Engineer: The target is the ATPase component of an ABC-type multidrug transport system from Flavobacteriaceae: MKNVLEVDSIQKYVNKNFSLSDIYLRCGTGDVLGIFGRNGSGKSMLLKIIFGKENADNKFIRINNQLFKTAYKKPDTIVYLPQNSFLPKNLSVKKILNLYFDRETVAAILEDEFLETMYLSKISELSGGELRYLELKLLLKSTAKFVLLDEPLNALLPILREKIIRLIAIEKASKGIIITDHDFSNLSSITTQNYLMNNGTLKKITGVEDLVLWNYLPTSYTL

The starting design is a 64-residue minibinder: SDDEKLEKIADKHLYYTFGPINGISEVIDDEEERKEAVKEMLEKYLEHFDDELKEEVKELLRRQ

Backbone model:
Amino acid sequence: MKNVLEVDSIQKYVNKNFSLSDIYLRCGTGDVLGIFGRNGSGKSMLLKIIFGKENADNKFIRINNQLFKTAYKKPDTIVYLPQNSFLPKNLSVKKILNLYFDRETVAAILEDEFLETMYLSKISELSGGELRYLELKLLLKSTAKFVLLDEPLNALLPILREKIIRLIAIEKASKGIIITDHDFSNLSSITTQNYLMNNGTLKKITGVEDLVLWNYLPTSYTL
Amino acid sequence: SDDEKLEKIADKHLYYTFGPINGISEVIDDEEERKEAVKEMLEKYLEHFDDELKEEVKELLRRQ
């Protein structure tokens, strides 16, 4: 099933030094949108506004041409990876997986040897990177139409990062994915559209040259 | 009961944040483990609720 998320005309005054404006993006099933930018550029705030947890002075969030003020309240619509861990610390990974998925899906997930090794561990016993990996797996394997990931690769070891990148490449077949990162090279292999978030505005970019032109990367940078 | 109300709220509203889930009582059989999990999940995600539901959950949790 094909779905389309359109984000239009987001405006938000934050303070005299920072506002959101000129925000437009479109994410369909099969898209992986990369939003790049430095800390403080507005990436996290933008994702929260799209999700419905942050207010804006003006916004139009449409999913399949229907307007939503709080898209997260409609089941199977949109999920968001928060910066802080969100899983109850006293449950096992086994309990968490069975809360989210049916038996067949849990069995398929456990073909991932990394998750299989922690299956009986409590959430509190996982390292930060292990916990982040589990959280990403939950959201990416979910039935939501859109998945919003706020700097999802930051806490991951390279091997886990590669596994998540491969999972995104697979799961985009059934969902639209929006990812933020500060480093273009982390996601360039899987993104279908790229945007630069700079001081509250969003600009579509066509390649690394645009990042150099906007002083986001040094002149010596190459792919 | 208050515990039953909290469980129903958790079942419904974890759906919004984490995606679809199975019924909590179907996954967590032990009553004390279930009560603790429901309390922790609702406390962690209280900010996802609108003001009216947030106040209802706060009141139910306080009576625990």
């Amino acid at each position: 099933m094909k779905n389309v998320l359109e984000v239009d005309s987001i405006q938000k005054y934050v303070n005299k030094n920072f506002s959101l404006s000129d925000i437009y993006l479109r994410c369909g099933t099969g898209d992986v949108l990369g939003i790049f930018g430095r800390n403080g550029s507005g990436k996290s705030m933008l994702l929260k506004i799209i999700f419905g947890k942050e207010n804006a002075d003006n916004k139009f969030i449409r999913i399949n041409n229907q307007l939503f003020k709080t898209a997260y309240k409609k089941p199977d619509t949109i999920v968001y990876l928060p910066q802080n861990s969100f899983l109850p610390k006293n449950l096992s990974v086994k309990k968490i997986l069975n809360l989210y998925f049916d038996r067949e899906t849990v069995a398929a997930i456990l073909e991932d040897e990394f998750l299989e090794t922690m299956y009986l561990s409590k959430i509190s016993e996982l390292s930060g990177g292990e916990l982040r990996y589990l959280e990403l797996k939950l959201l990416l394997k979910s039935t939501a139409k859109f998945v919003l990931l706020d700097e999802p690769l930051n806490a991951l070891l390279p091997i886990l990062r590669e596994k998540i990148i491969r999972l995104i490449a697979i799961e985009k077949a059934s969902k639209g994915i929006i990812i933020t990162d500060h480093d273009f090279s982390n996601l360039s292999s899987i993104t279908t559209q790229n945007y630069l978030m700079n001081n509250g505005t969003l600009k579509k970019i066509t390649g690394v040259e645009d990042l150099v032109l906007w002083n986001y990367l040094p002149t010596s940078y190459t792919l | 009961s208050d515990d039953e109300k909290l469980e129903k709220i958790a079942d419904k509203h974890l759906y919004y944040t984490f995606g679809p889930i199975n019924g909590i009582s179907e996954v967590i059989d032990d009553e004390e483990e279930r009560k603790e999990a429901v309390k922790e999940m609702l406390e962690k995600y209280l900010e996802h609720f609108d003001d009216e539901l947030k106040e209802e959950v706060k009141e139910l949790l306080r009576r625990q």

How does it sit?

Analyst: Its first helix meets target Tyr72, Lys73 and Pro75. The following loop lies against target Phe86, Leu99 and Tyr100, and its second helix runs along target Phe86 to Leu91. All structures and outcomes here are computed, so experiments might show something different.

Engineer: The first round puts alanine in place of binder Pro20, histidine in place of Glu33 and asparagine in place of Asp50. Glu33 forms a salt bridge with target Lys95, while the others only graze the target. What would you expect for binding?

Analyst: Probably weakening. No reliable pose emerges, though losing the charge pair may contribute. The starting design remains the reference, the best so far, on which edits are made.

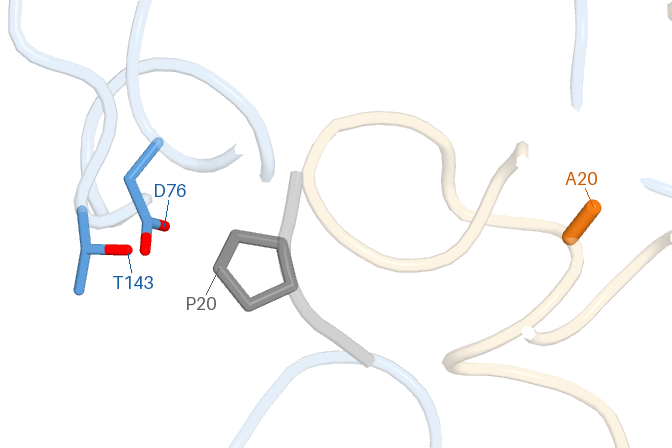
Alanine in place of Pro20, overlaid on the reference pose near target Asp76 and Thr143, with the old side chain gray, the new orange and target residues blue. Dashes in these pictures mark polar contacts in a single prediction; the description keeps to bonds found in a majority of the models.

Engineer: Next come tyrosine in place of Phe18, which rests on target Phe86 and Tyr100, and glutamine in place of Glu33. Gain, loss or no change?

Analyst: A predicted loss, with the pose uncertain. The added hydroxyl may suit that aromatic patch poorly, or the missing charge may matter.

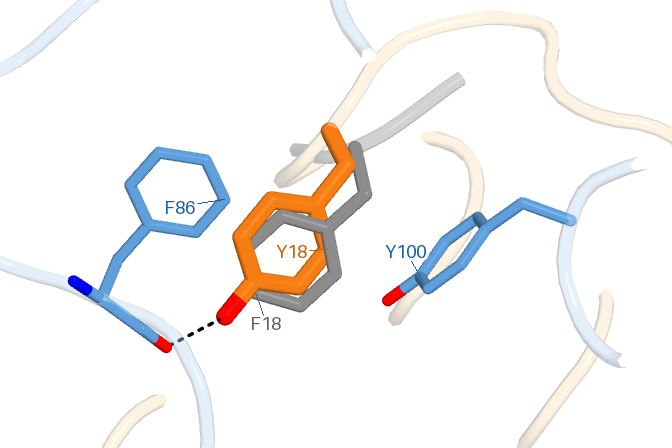
Tyrosine in place of Phe18, with target Phe86 and Tyr100.

Engineer: Take tyrosine in place of Val27, glutamine in place of Glu47 and tyrosine in place of Asp50. Val27 touches target Lys95, Asn98 and Leu99, Glu47's backbone bonds to target Lys53, and Asp50 brushes target Lys73. Is complex formation favored or disfavored?

Analyst: Disfavored, in the prediction. Tyrosine might crowd the valine's site, but there is no trustworthy structure to show it.

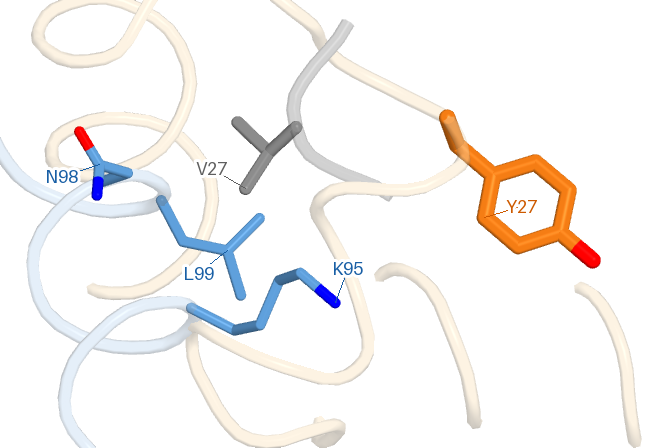
Tyrosine in place of Val27, overlaid on the reference pose beside target Lys95, Asn98 and Leu99.

Engineer: Binder Ile21 leans on target Leu99 and Tyr100. Would a variant with leucine in place of Ile21 and alanine in place of Val27 beat the reference?

Analyst: Probably not; it is expected to fall short. Its placement is unresolved, but both edits could loosen the nonpolar cover over target Leu99.

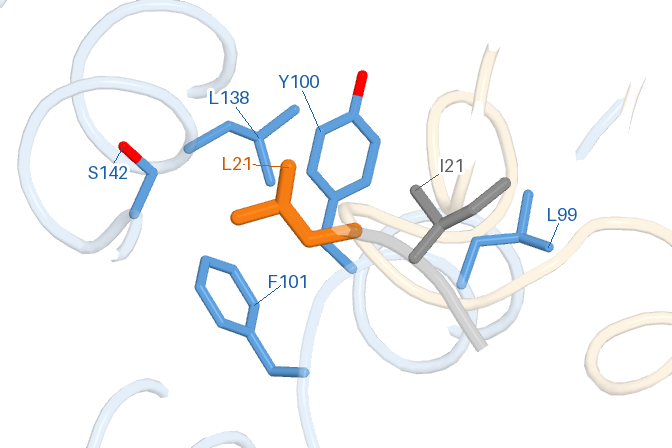
Leucine in place of Ile21, overlaid on the reference pose near target Leu99, Tyr100 and Phe101.

Engineer: What should tyrosine in place of Met41 and asparagine in place of Tyr45 do to binding? The old residues touch target Pro88 and Phe86, respectively.

Analyst: They are predicted to weaken it. Without a dependable pose, I can only suggest crowding at the proline or lost aromatic contact with the phenylalanine.

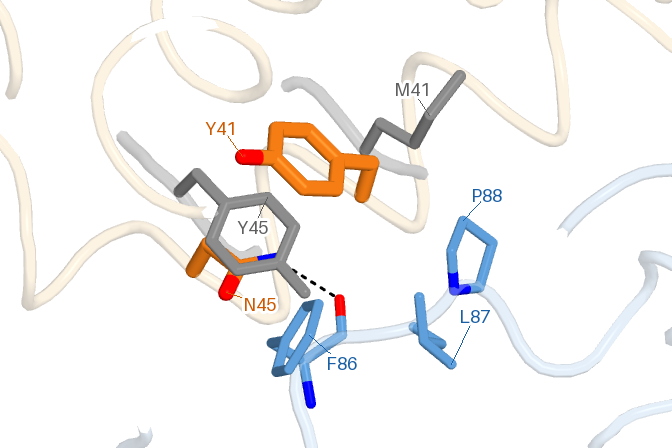
Asparagine in place of Tyr45 and tyrosine in place of Met41, with target Phe86, Leu87 and Pro88.

Engineer: Gain, loss or no change from tryptophan in place of Tyr15, which contacts target Pro75, and leucine in place of Phe18, beside target Phe86 and Tyr100?

Analyst: Essentially no computed change, so the reference stays. The geometry is uncertain, but binder position 18 may not require a ring.

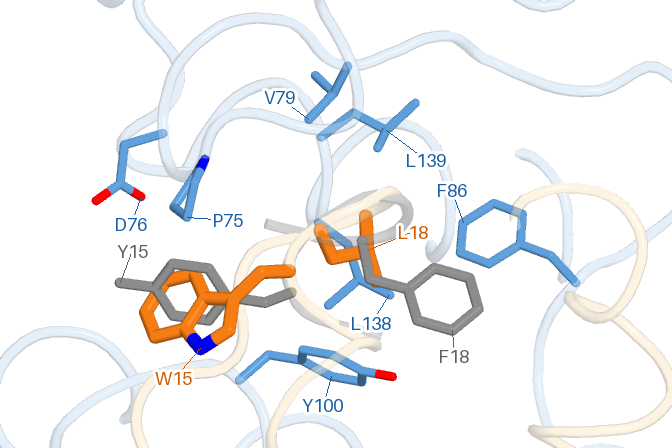
Leucine in place of Phe18 and tryptophan in place of Tyr15, with target Pro75, Phe86 and Tyr100.

Engineer: Now valine in place of Tyr15, serine in place of Asn22 and tryptophan in place of Glu33. Asn22 hydrogen-bonds to the target backbone at Asn98, Leu99 and Phe101. Is the complex favored or disfavored?

Analyst: Disfavored, as modelled, with no clear pose. Serine may be too short to replace asparagine's side-chain bonds, though the other edits remove a ring and a charge.

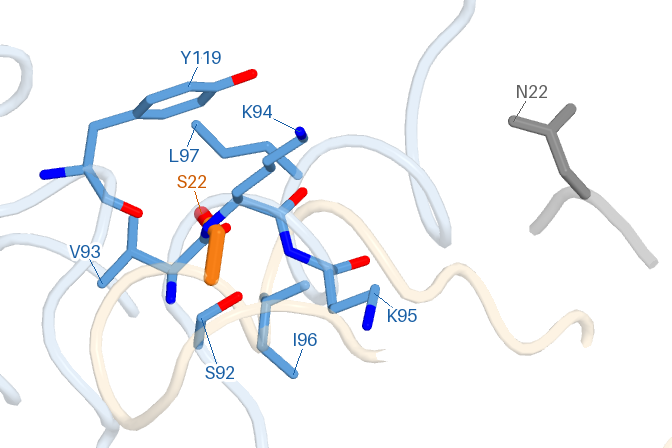
Serine in place of Asn22, overlaid on the reference pose, with target Lys95, Ile96 and Leu97.

Engineer: Suppose we have proline in place of Glu33 and aspartate in place of Lys44, which lies against target Phe86. Would that outbind the reference?

Analyst: Probably not; predicted binding is weaker and the pose unsettled. Proline could disturb the helix, and aspartate lacks lysine's long nonpolar stem.

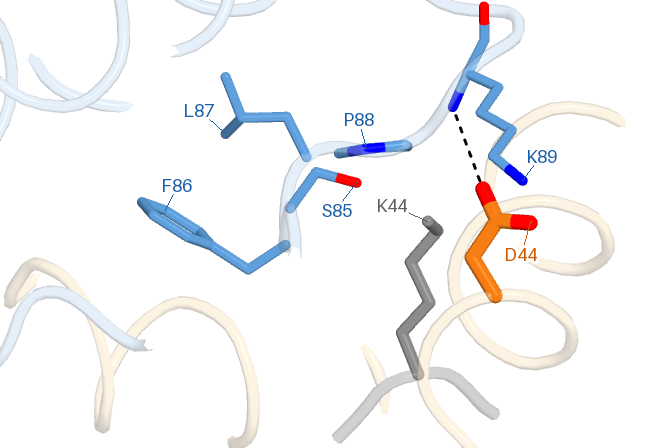
Aspartate in place of Lys44, with target Phe86, Leu87 and Pro88.

Engineer: What do you expect from serine in place of Glu36 and tyrosine in place of Glu40? Glu36 skims target Asn90, while Glu40 touches target Pro88 and bonds to the backbone of target Lys89.

Analyst: I expect weaker binding. The new contacts are unclear, but tyrosine is unlikely to reproduce the carboxylate's hydrogen bond.

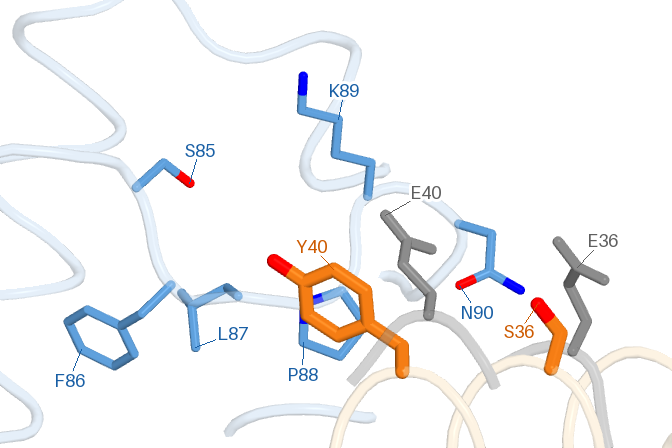
Tyrosine in place of Glu40 and serine in place of Glu36, with target Pro88, Lys89 and Asn90.

Engineer: Next are valine in place of Ile21, on target Leu99 and Tyr100, and leucine in place of Lys44, on target Phe86. Gain, loss or no change?

Analyst: A predicted gain, and both edits enter the reference. Val21 meets target Tyr100 and Phe101, while Leu44 spans target Phe86, Leu87 and Pro88. Leucine plausibly suits this greasy stretch better than a charged residue, although either edit could be responsible.

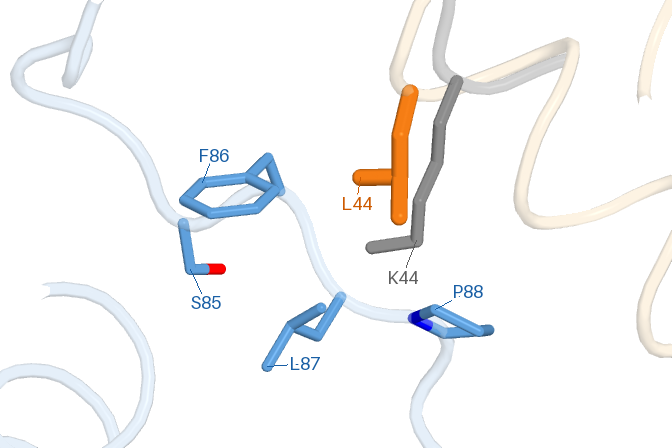
Leucine in place of Lys44, with target Phe86, Leu87 and Pro88.

Engineer: Consider arginine in place of Tyr16, glycine in place of Pro20 and tyrosine in place of that new Val21. Tyr16 touches target Tyr72 and Lys73, and Pro20 has no lasting contact. Is association favored or disfavored?

Analyst: Favored, by prediction, and all three carry forward. Arg16 bonds to the backbone of target Lys73. Tyr21 lies along target Tyr100, Phe101 and Asp102 and pairs backbones with target Leu99, which binder Ile24 now touches. Glycine's flexibility may help the loop settle, while the ring covers more surface.

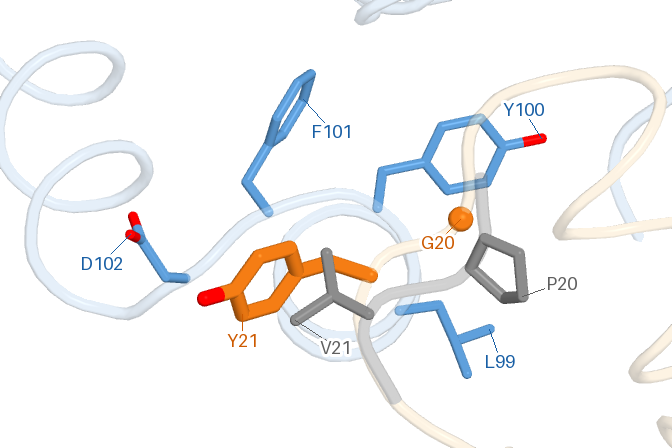
Tyrosine in place of Val21 and glycine in place of Pro20, with target Leu99 through Asp102.

Engineer: Would alanine in place of Phe18 and leucine in place of Met41 beat this reference? Phe18 still touches target Phe86 and Tyr100, and Met41 target Pro88.

Analyst: Probably not; the variant is predicted to fall far short. Leu41 retains the proline contact, while Ala18 keeps target Tyr100 but loses Phe86. That gap may be costly, though neither edit is isolated.

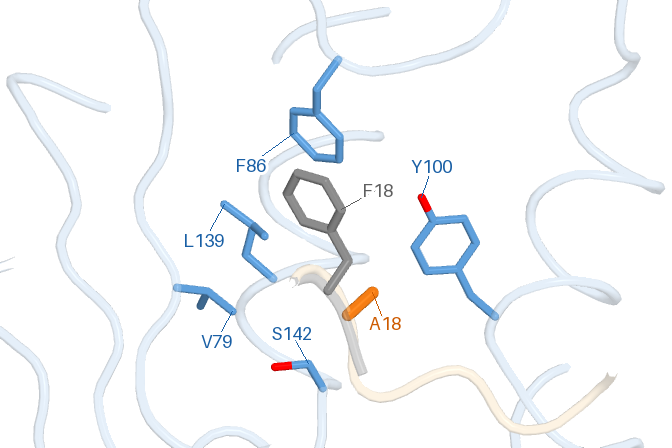
Alanine in place of Phe18, with target Val79, Phe86 and Tyr100.

Engineer: What would leucine in place of Met41 do alongside aspartate in place of Leu53, a third-helix residue with no persistent target contact?

Analyst: It is expected to strengthen binding, and the pair joins the reference. Leu41 still meets target Pro88, binder Glu40 gains target Asn90, and binder Ile24 leaves target Leu99. These small shifts don't explain the gain, but leucine alone seems unlikely to have caused the previous loss.

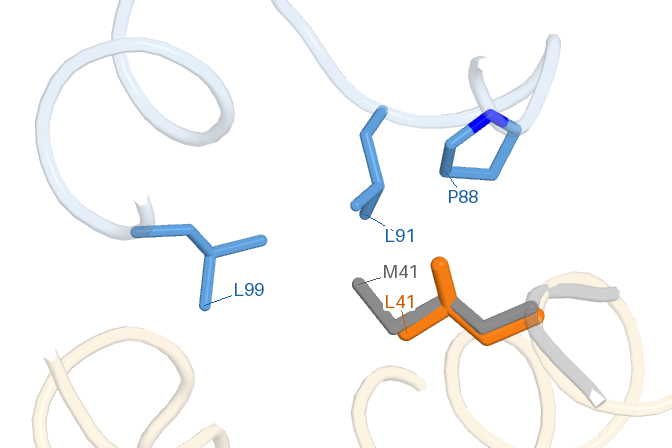
Leucine in place of Met41, with target Pro88, Leu91 and Leu99.

Engineer: Now glutamate in place of Asp11 and alanine in place of Phe18. Asp11 has no regular target partner, while Phe18 touches target Phe86 and bonds through its backbone to target Tyr100. Gain, loss or no change?

Analyst: A computed gain, and both are kept. Ala18 nestles against target Tyr100 and Leu138. Binder Thr17 now touches target Phe86, binder His13 bonds to that residue's backbone, and binder Arg16 reaches target Tyr72, though binder Asn22 loses its bond to target Phe101. Perhaps the first helix takes over from the missing ring. Only Glu11 and Asp53 distinguish this from the earlier alanine variant, and neither steadily touches the target, so their influence is presumably indirect.

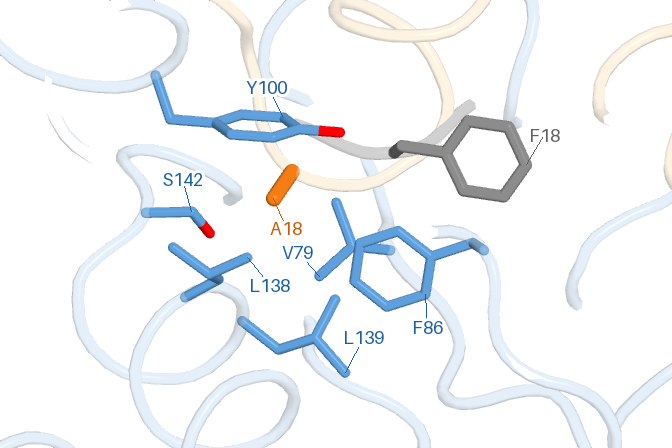
Alanine in place of Phe18, with target Phe86, Tyr100 and Leu138.

Engineer: Take valine in place of Leu14, arginine in place of Ala37 and glutamate in place of Leu44. On the target, these cover Leu99 and Tyr100, Leu91, and Phe86 through Pro88, respectively. Is the complex favored or disfavored?

Analyst: Strongly disfavored in the prediction, with no credible pose. Two charges on nonpolar patches are a likely cause, and valine also has less reach.

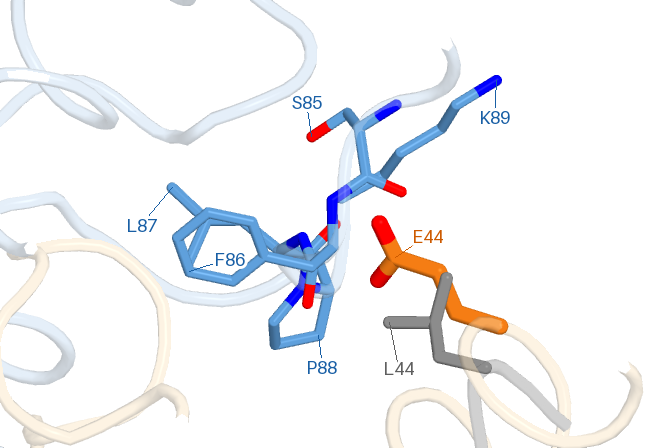
Glutamate in place of Leu44, overlaid on the reference pose beside target Phe86, Leu87 and Pro88.

Engineer: Would tryptophan in place of Leu14 and serine in place of Glu47, which now hydrogen-bonds to target Asn84, beat the reference?

Analyst: Probably not; modelled binding is weaker. Trp14 keeps leucine's partners, but Ser47 holds no stable contact. Elsewhere, packing grows at target Phe86 and Leu139 and shrinks at target Lys95 and Asn90. The lost bond, or a shift forced by tryptophan's bulk, may outweigh the additions.

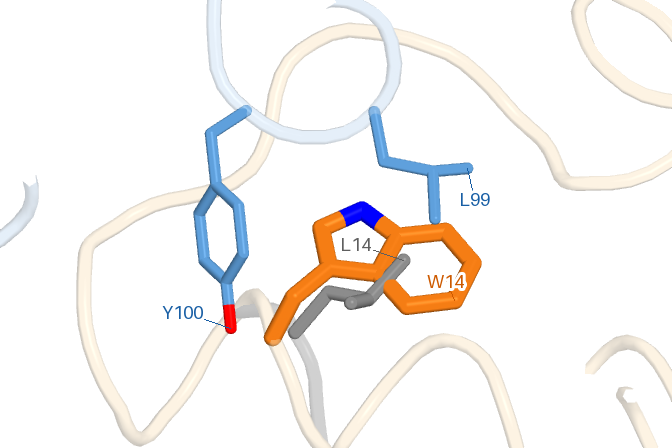
Tryptophan in place of Leu14, with target Leu99 and Tyr100.

Engineer: Which design is best overall?

Analyst: The one carrying Glu11, Arg16, Ala18, Gly20, Tyr21, Leu41, Leu44 and Asp53. It is predicted to bind far better than the start, with a confidently modelled interface: SDDEKLEKIAEKHLYRTAGGYNGISEVIDDEEERKEAVKELLELYLEHFDDEDKEEVKELLRRQ

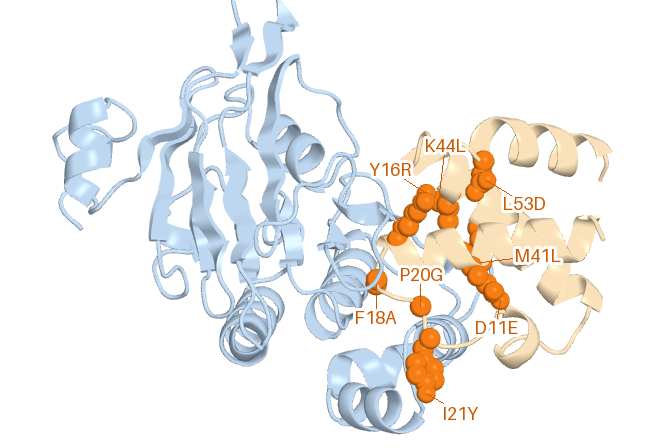
The whole final complex, with the target pale blue, the binder pale orange and side chains that differ from the start as orange spheres.

Engineer: What does this target want from a binder?

Analyst: The predictions favor nonpolar cover over two patches, edged by hydrogen bonds. Along target Phe86 to Leu91, that means leucines at binder positions 41 and 44, a small Ala37, and Glu40 reaching the target backbone. Around target Leu99 to Phe101, it means aliphatic Leu14 and Val27, aromatic Tyr21 beside a flexible Gly20, and the amide of Asn22. Binder Glu33 and Glu47 supply polar partners for target Lys95 and Asn84.

Alanine at binder position 18 is favored only in some settings, apparently when neighbors cover target Phe86. Because the edits come in groups, each preference is an inference, but the predictions argue against acidic residues at binder position 44, added bulk or charge at 27 and 37, and giving up the polar contacts at 22, 33, 40 and 47.